The target is a protease inhibitor I42 family protein from an Ignavibacteriota bacterium, possibly a single domain of it.

Target sequence: MDDQKLIITNDSDGKTFMINQNNYFIVRLVENPTTGFQWELERIHDNILSLEQETFIQPVDEGMGASGFKEYLFYAKSPGKQYIKFKNWRAWEGEESAIDNFHIIIEVIK

Starting nanobody binder, numbered sequentially along the chain: QVQLVESGGGLVQAEGSLRLSCLVSGDYGGYGLLGWYRQAPGKQREFVARISGSDDIDYADSVRGRFTISKDNSKKTLYLQMGSLQPEDTAVYYCRLLGFTDYWGQGTQVTVSS

The predicted pose of the binder on its target:
């Protein structure tokens, strides 16, 4: 039996989640990299959460150039509250290029 | 692709020690959440220990203080040092790379006789 995974998606913007210490969770955000817009995680302090892995996946039933998912694997290392913010932008065009934002609050409990 | 191969299992008397190894091969990015799980006959597989890419460690309460998880990134090897073994620790032990895709090893048998 696999561990249960919490997957937080675009429809959870602005929500708060409680996660037990030493568990992990995934943030999965829709992204179409062919447009040049990409999600970027704004820097977090790694005393509460750590980003363990980041990847992009393409659904098998969609063709080239279709949207996929940007996924972030987080580990909950210490109790506390962590605000996590992402922006979807073309970094070379600066902050004015942002087309979307996503944020959540993670409360790590013992 | 990622492949996990456990070794070091065997038969040991109660209060004995064993060290399990898990060789991680393939292109896995070098990091991730690594862990040990075990399954005793007729029971569900259970968590034993986990180590994050930043070396944060967690143990199941039943093994805390007796088992030590560690890794050697240069050898791509995860270890479980098991001490003060009891018959209740008898199980197949599995290495796991936790992530978006979970990878499991084939398992190695540990048998603790009284």
């Amino acid at each position: 039996m696999d561990d249960q995974k919490l997957i937080i998606t675009n429809d959870s913007d602005g929500k708060t989640f409680m996660i037990n210490q030493n568990n992990y969770f995934i943030v999965r955000l829709v992204e179409n990299p062919t447009t040049g817009f990409q999600w970027e995680l704004e820097r977090i302090h790694d005393n509460i959460l750590s980003l363990e892995q980041e990847t992009f996946i393409q659904p098998v039933d969609e063709g080239m150039g279709a949207s996929g998912f940007k996924e972030y694997l987080f580990y909950a290392k210490s109790p506390g509250k962590q605000y996590i913010k992402f922006k979807n932008w073309r970094a070379w065009e600066g902050e004015e290029s942002a087309i979307d934002n996503f944020h959540i609050i993670i409360e790590v409990i013992k | 692709q990622v492949q996990l191969v456990e070794s070091g299992g065997g038969l040991v008397q109660a209060e004995g020690s064993l060290r399990l190894s898990c060789l991680v091969s393939g292109d896995y990015g070098g990091y991730g959440l690594l862990g040990w799980y075990r399954q005793a006959p007729g029971k569900q597989r259970e968590f034993v220990a986990r180590i994050s890419g930043s070396d944060d460690i967690d143990y199941a309460d039943s093994v805390r203080g007796r088992f030590t998880i560690s890794k050697d990134n240069s050898k791509k090897t995860l270890y479980l040092q098991m001490g003060s073994l009891q018959p209740e620790d008898t199980a197949v032990y599995y290495c796991r790379l936790l992530g978006f895709t979970d990878y499991w090893g084939q398992g190695t048998q540990v048998t603790v006789s009284s």

All structures here are computed, so every effect on binding is a prediction and not a measurement.

The binder's Arg50, in CDR2, hydrogen bonds to the backbone of target Asn22. What does the replacement R50H do?

Result: The design ranks lower than the starting sequence, which remains the baseline. No reliable pose emerges, but the shorter histidine may lose the backbone bond without compensation in this setting.

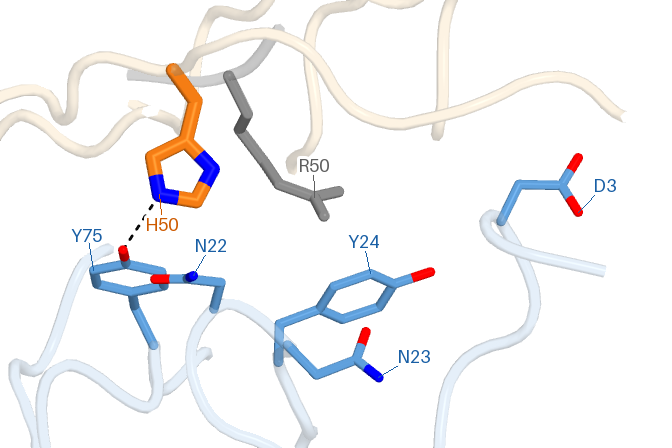
R50H near target Asn22, Asn23 and Tyr75, with the old side chain gray, the new one orange and target residues blue. Dashes in these pictures mark polar contacts in a single prediction; the discussion ignores those that don't recur across predictions.

The backbone of Gly53, in CDR2, hydrogen bonds to target Glu52. How does G53L fare?

Result: The calculation disfavors it and leaves its placement uncertain. Leucine may crowd the loop or restrict a backbone shape that glycine adopts easily.

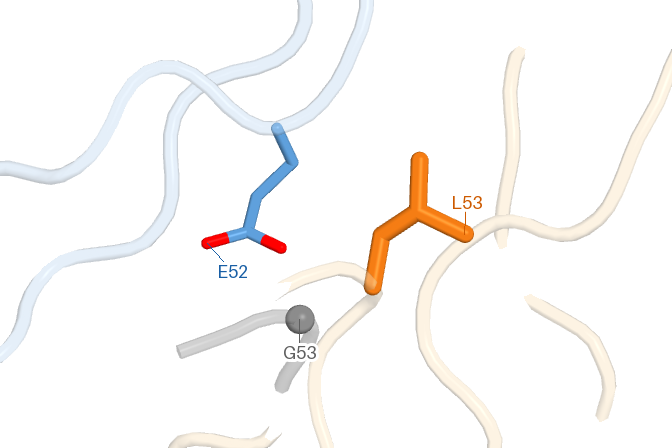
G53L beside target Glu52.

Asp58, in CDR2, rests against target Asn22 and hydrogen bonds to it. What follows from reversing its charge with D58K?

Result: This design ranks lower. Its contacts cannot be assigned with confidence, though a long, flexible, positive side chain may be a poor partner for target Asn22.

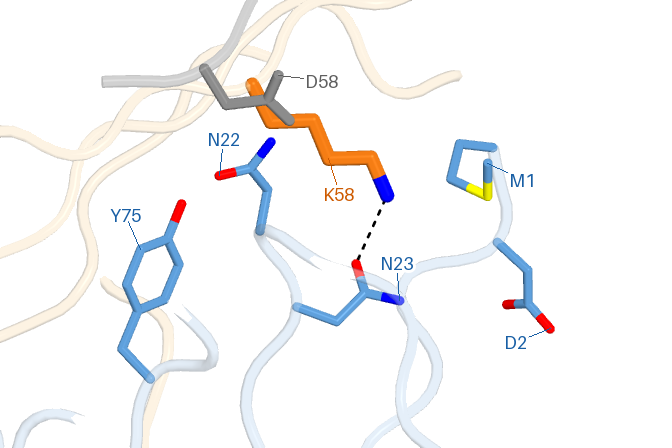
D58K near target Met1, Asn22 and Tyr75.

Ile57, in CDR2, has no lasting contact with the target. How does I57T compare with the baseline?

Result: The ranking is about the same, and the replacement is not kept. Threonine makes no lasting contact either, which fits the neutral outcome.

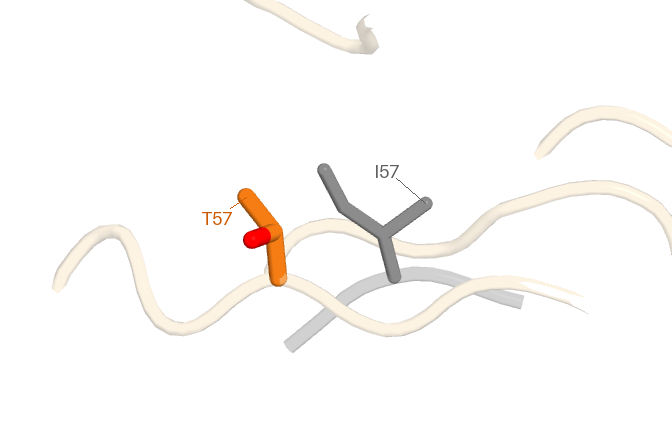
I57T, with no target residue close enough to draw.

Phe100, in CDR3, makes a backbone hydrogen bond to target Lys5 and lies against target Ile26, Gln53, Thr55, Glu71, Tyr72 and Leu73. Binder Arg50 bonds to the backbone of target Asn22. What do R50H and F100S do together?

Result: The pair is disfavored, with no dependable pose. R50H alone already ranks lower on this baseline, so the effect of serine cannot be separated out.

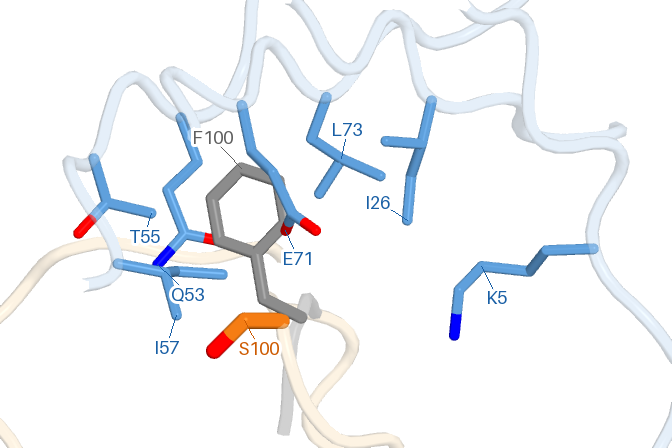
F100S near target Lys5, Ile26, Glu71 and Leu73.

Asp102, in CDR3, only grazes target Lys5. What happens when D102E lengthens the side chain?

Result: It ranks lower, and its binding geometry is unresolved. The charge is unchanged, so the extra length or flexibility is the likelier cause.

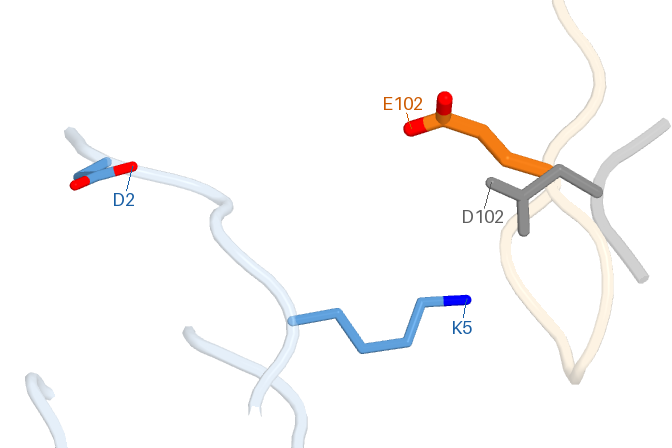
D102E near target Asp2 and Lys5.

The ring of binder Phe100 sits on the target patch containing Ile26, Glu71 and Leu73. How does adding a hydroxyl through F100Y affect the design?

Result: The calculation disfavors tyrosine and settles on no clear pose. The hydroxyl may need more room, or a better placed polar partner, than this patch offers.

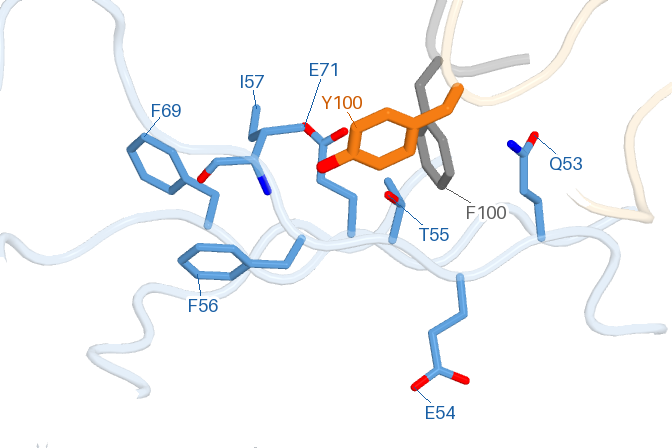
F100Y laid onto the earlier design's pose, near target Gln53, Thr55 and Glu71.

Asp56, in CDR2, leans on target Lys77 and forms a salt bridge with it, while binder Phe100 covers the patch around target Ile26. What comes of combining D56Y with F100Y?

Result: The combination ranks lower and cannot be placed reliably. Tyrosine at binder position 56 cannot form the salt bridge, but F100Y alone could account for the drop.

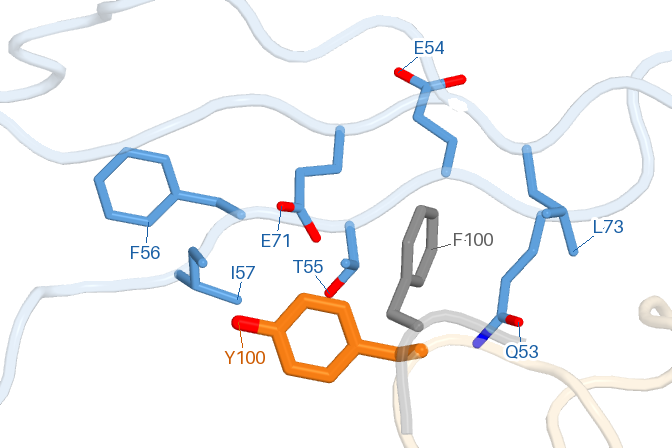
F100Y from the double replacement, laid onto the earlier design's pose near target Gln53, Glu71 and Leu73.

Binder Asp58 touches and hydrogen bonds to target Asn22, and Leu98, in CDR3, lies against target Tyr24. How do D58F and L98F fare together?

Result: The design ranks higher and becomes the baseline. Phe58 still rests on target Asn22, without the hydrogen bond, and Phe98 meets target Tyr24. Binder Leu33 gains target Leu73, while binder Phe100 gains target Ile7 and leaves target Gln53, Thr55 and Tyr72. Binder Arg96 now sits near target Lys5, another positive charge. The larger rings plausibly cover the target's strands well enough to offset that repulsion, though neither replacement can be credited alone.

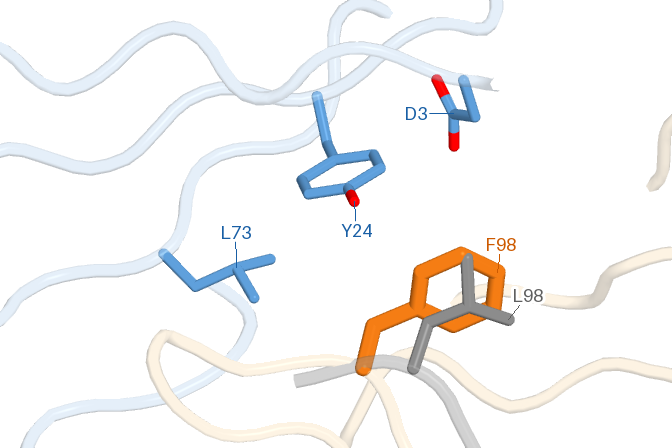
L98F near target Asp3, Tyr24 and Leu73.

In this baseline, binder Asp56 contacts target Tyr75 and Lys77 and keeps its salt bridge to the lysine. What does D56G do?

Result: It ranks much lower, with no trustworthy pose. Glycine removes both the charge and the contact surface, and it may also loosen CDR2.

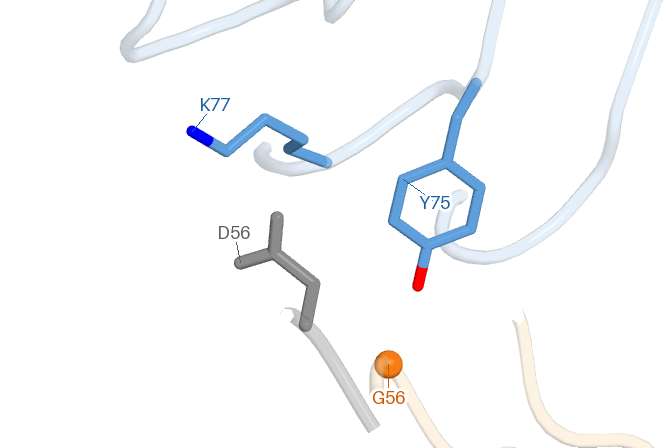
D56G beside target Tyr75 and Lys77.

Binder Asp56 offers target Lys77 a carboxylate on a short side chain that also touches target Tyr75. How does the longer acid of D56E compare?

Result: Glutamate is disfavored, though less severely than glycine. Its contacts are uncertain, but the comparison suggests that the reach of the side chain matters as well as its charge.

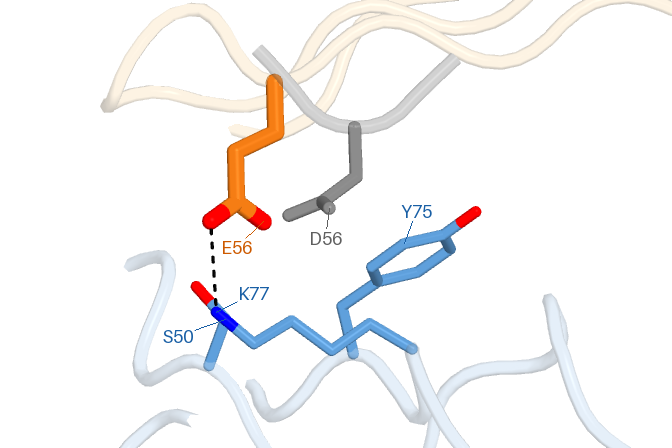
D56E near target Ser50, Tyr75 and Lys77.

Arg96, in CDR3, forms a salt bridge with target Asp3, hydrogen bonds to target Tyr24 and lies near target Lys5. Binder Asp102 now forms a salt bridge with that lysine. What is the effect of R96Y with D102E?

Result: The calculation strongly disfavors the pair and gives no firm placement. Losing arginine's polar contacts may cost more than relieving its repulsion gains. However, D102E by itself is disfavored in the starting sequence, so the blame cannot be assigned to R96Y alone.

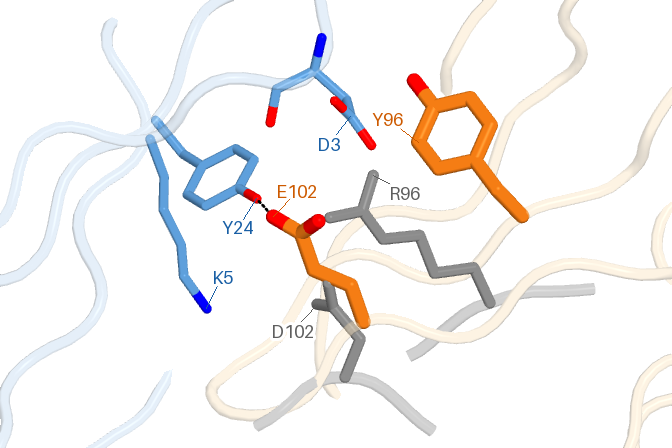
R96Y and D102E near target Asp3, Lys5 and Tyr24.

Leu33, in CDR1, nestles against target Tyr24, Leu73 and Tyr75. What happens with L33F?

Result: The design ranks lower, and the pose shifts. Phe33 retains only target Tyr24. The backbone of binder Gly32 gains a hydrogen bond to that tyrosine, and binder Phe98 and Phe100 reach target Lys5 and Gln53, respectively. Meanwhile CDR2 loses the packing of Ser52 against target Tyr75 and of Asp56 against target Lys77, along with the bond from Gly53 to target Glu52. The ring appears too bulky for this site and may lever CDR2 away.

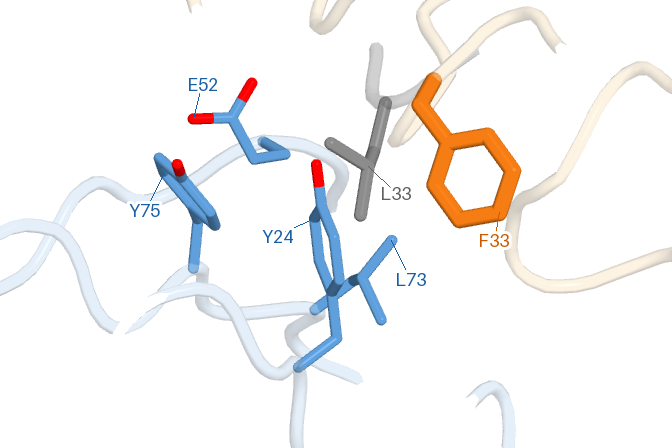
L33F near target Tyr24, Glu52, Leu73 and Tyr75.

Binder Ile57 still has no persistent target contact, and its neighbor is now Phe58. What does I57T do on this baseline?

Result: Here it is favored and is carried forward. Thr57 itself has no steady partner on the target, but binder Arg50 gains a hydrogen bond to target Asn23. A small adjustment of CDR2 is possible, although the contacts do not establish why the outcome differs between baselines.

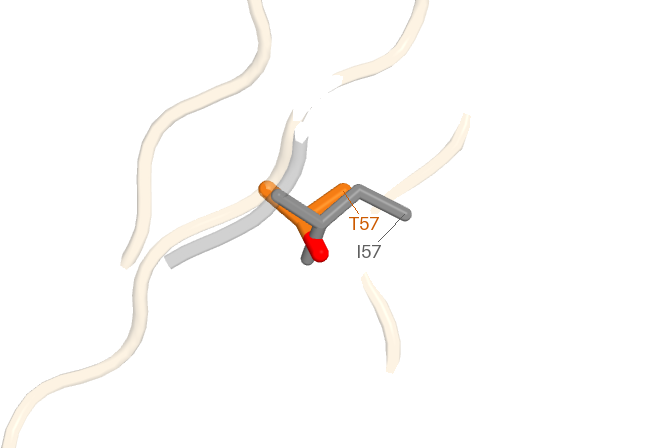
I57T, with no target residue within drawing distance.

Binder Phe58 lies against target Asn22. What comes of giving its ring a hydroxyl with F58Y?

Result: The ranking is essentially unchanged, and the baseline keeps phenylalanine. Tyr58 rests on the same asparagine, which suggests that the ring supplies the contact and the hydroxyl adds little.

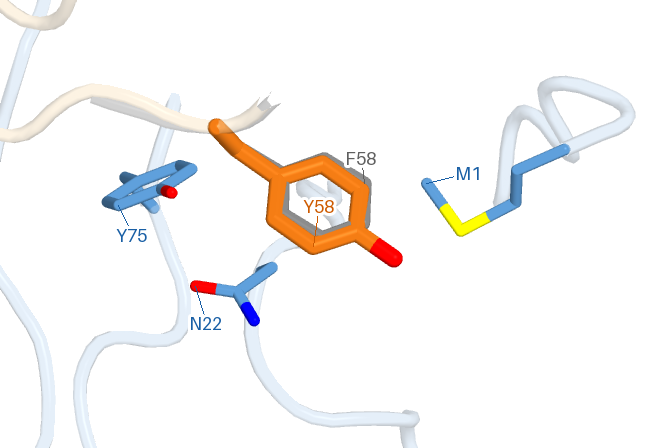
F58Y near target Met1, Asn22 and Tyr75.

Binder Arg50 now has a salt bridge to target Asp3 and hydrogen bonds to target Asn23 and the backbone of target Asn22. How does R50H fare in this setting?

Result: It ranks higher and joins the baseline. His50 trades those interactions for contact with target Met1 and Tyr75, including a hydrogen bond to the tyrosine. Since the same replacement is disfavored in the starting sequence, the intervening changes at binder positions 57, 58 and 98 presumably create a setting that suits the compact ring.

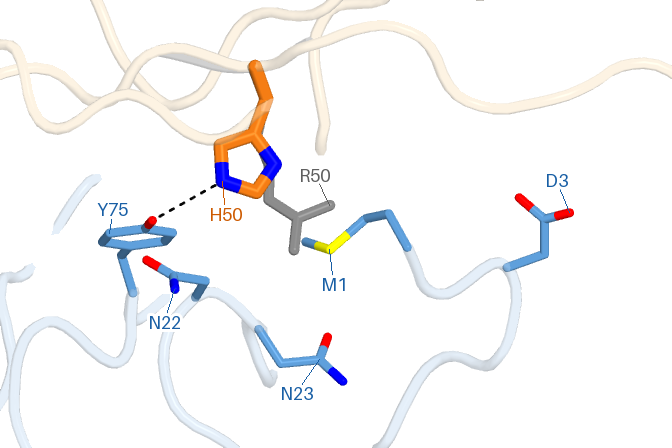
R50H near target Met1, Asp3, Asn22, Asn23 and Tyr75.

Asp55, in CDR2, makes no sustained contact with the target. What is the effect of D55G?

Result: The calculation strongly disfavors it. Gly55 has no regular partner either, so the contacts do not explain the drop. Aspartate may help hold the loop in a shape that presents its neighbors to the target.

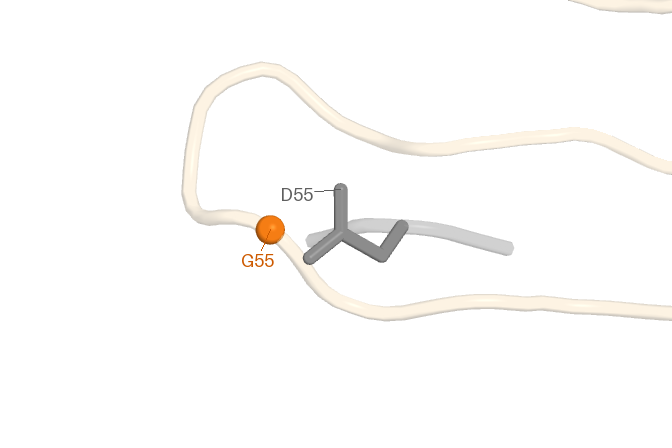
D55G, with no target residue near enough to show.

Binder Phe100 now lies against target Ile7, Ile26, Arg28 and Glu71, and its backbone hydrogen bonds to target Lys5. How does F100S compare with this baseline?

Result: The two rank about equally, and phenylalanine stays. Ser100 gives up those contacts for a hydrogen bond to target Glu71, and Tyr37, in the binder's framework, gains one to target Asp2. The new polar contacts may roughly balance the loss of the ring.

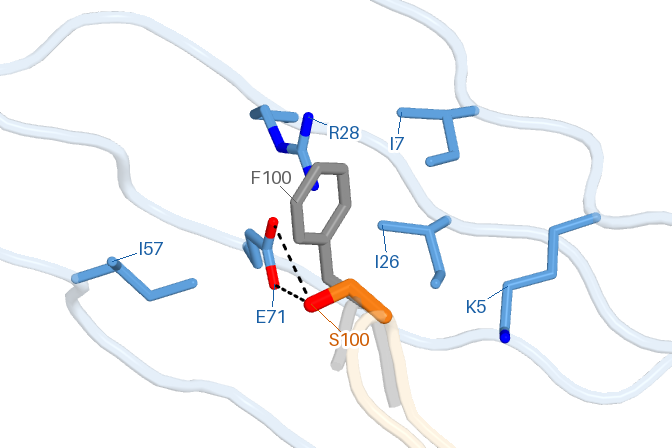
F100S near target Ile7, Ile26, Arg28 and Glu71.

Binder Asp55 has no lasting target partner, while binder Phe100 bonds to target Lys5 and covers the patch around target Ile26. What do D55G and F100S do together?

Result: The design ranks far lower, and the baseline stands. Gly55 again makes no steady contact, Ser100 hydrogen bonds to target Glu71 and keeps the backbone bond to target Lys5, and binder Leu33 gains target Glu52. None of this explains the drop, but the single replacements point to D55G as the likely cause.

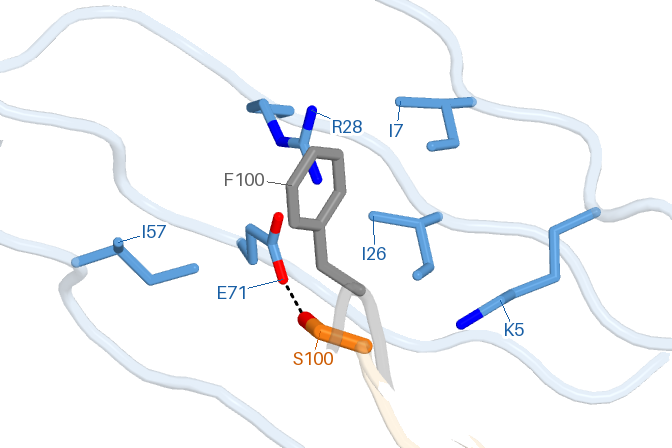
F100S from the double replacement, near target Lys5, Ile26 and Glu71.

The best design overall carries R50H, I57T, D58F and L98F. It ranks far higher than the starting sequence, and its interface is predicted with moderate confidence.

Final sequence: QVQLVESGGGLVQAEGSLRLSCLVSGDYGGYGLLGWYRQAPGKQREFVAHISGSDDTFYADSVRGRFTISKDNSKKTLYLQMGSLQPEDTAVYYCRLFGFTDYWGQGTQVTVSS

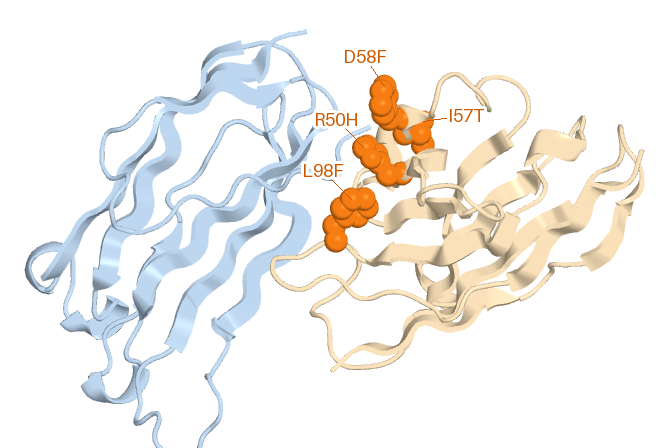
The whole final complex, with the target pale blue, the binder pale orange and the side chains that differ from the start shown as orange spheres.

The predictions favor a binder that covers the target's strands with nonpolar and aromatic side chains of fitting size. Binder position 33 suits leucine against target Tyr24, Leu73 and Tyr75. Rings at binder positions 58 and 98, favored as a pair, cover target Asn22 and Tyr24, and tyrosine serves about as well as phenylalanine at 58. With those rings present, binder Thr57 is favored, and then His50 against target Met1 and Tyr75. In that setting, binder position 100 accepts either phenylalanine on the patch around target Ile26 or serine bonded to target Glu71.

Around this core, the predictions favor keeping binder Gly53 beside target Glu52, the short acids Asp56 and Asp102 near target Lys77 and Lys5, and Asp55 despite its lack of contacts. Binder Arg96, bonded to target Tyr24, is probably worth keeping too, though it is replaced only as part of a pair. They disfavor extra bulk at binder positions 33 and 53, glycine at 55 or 56, glutamate at 56 or 102, lysine at 58 and tyrosine at 100, each on the baseline where it is tried.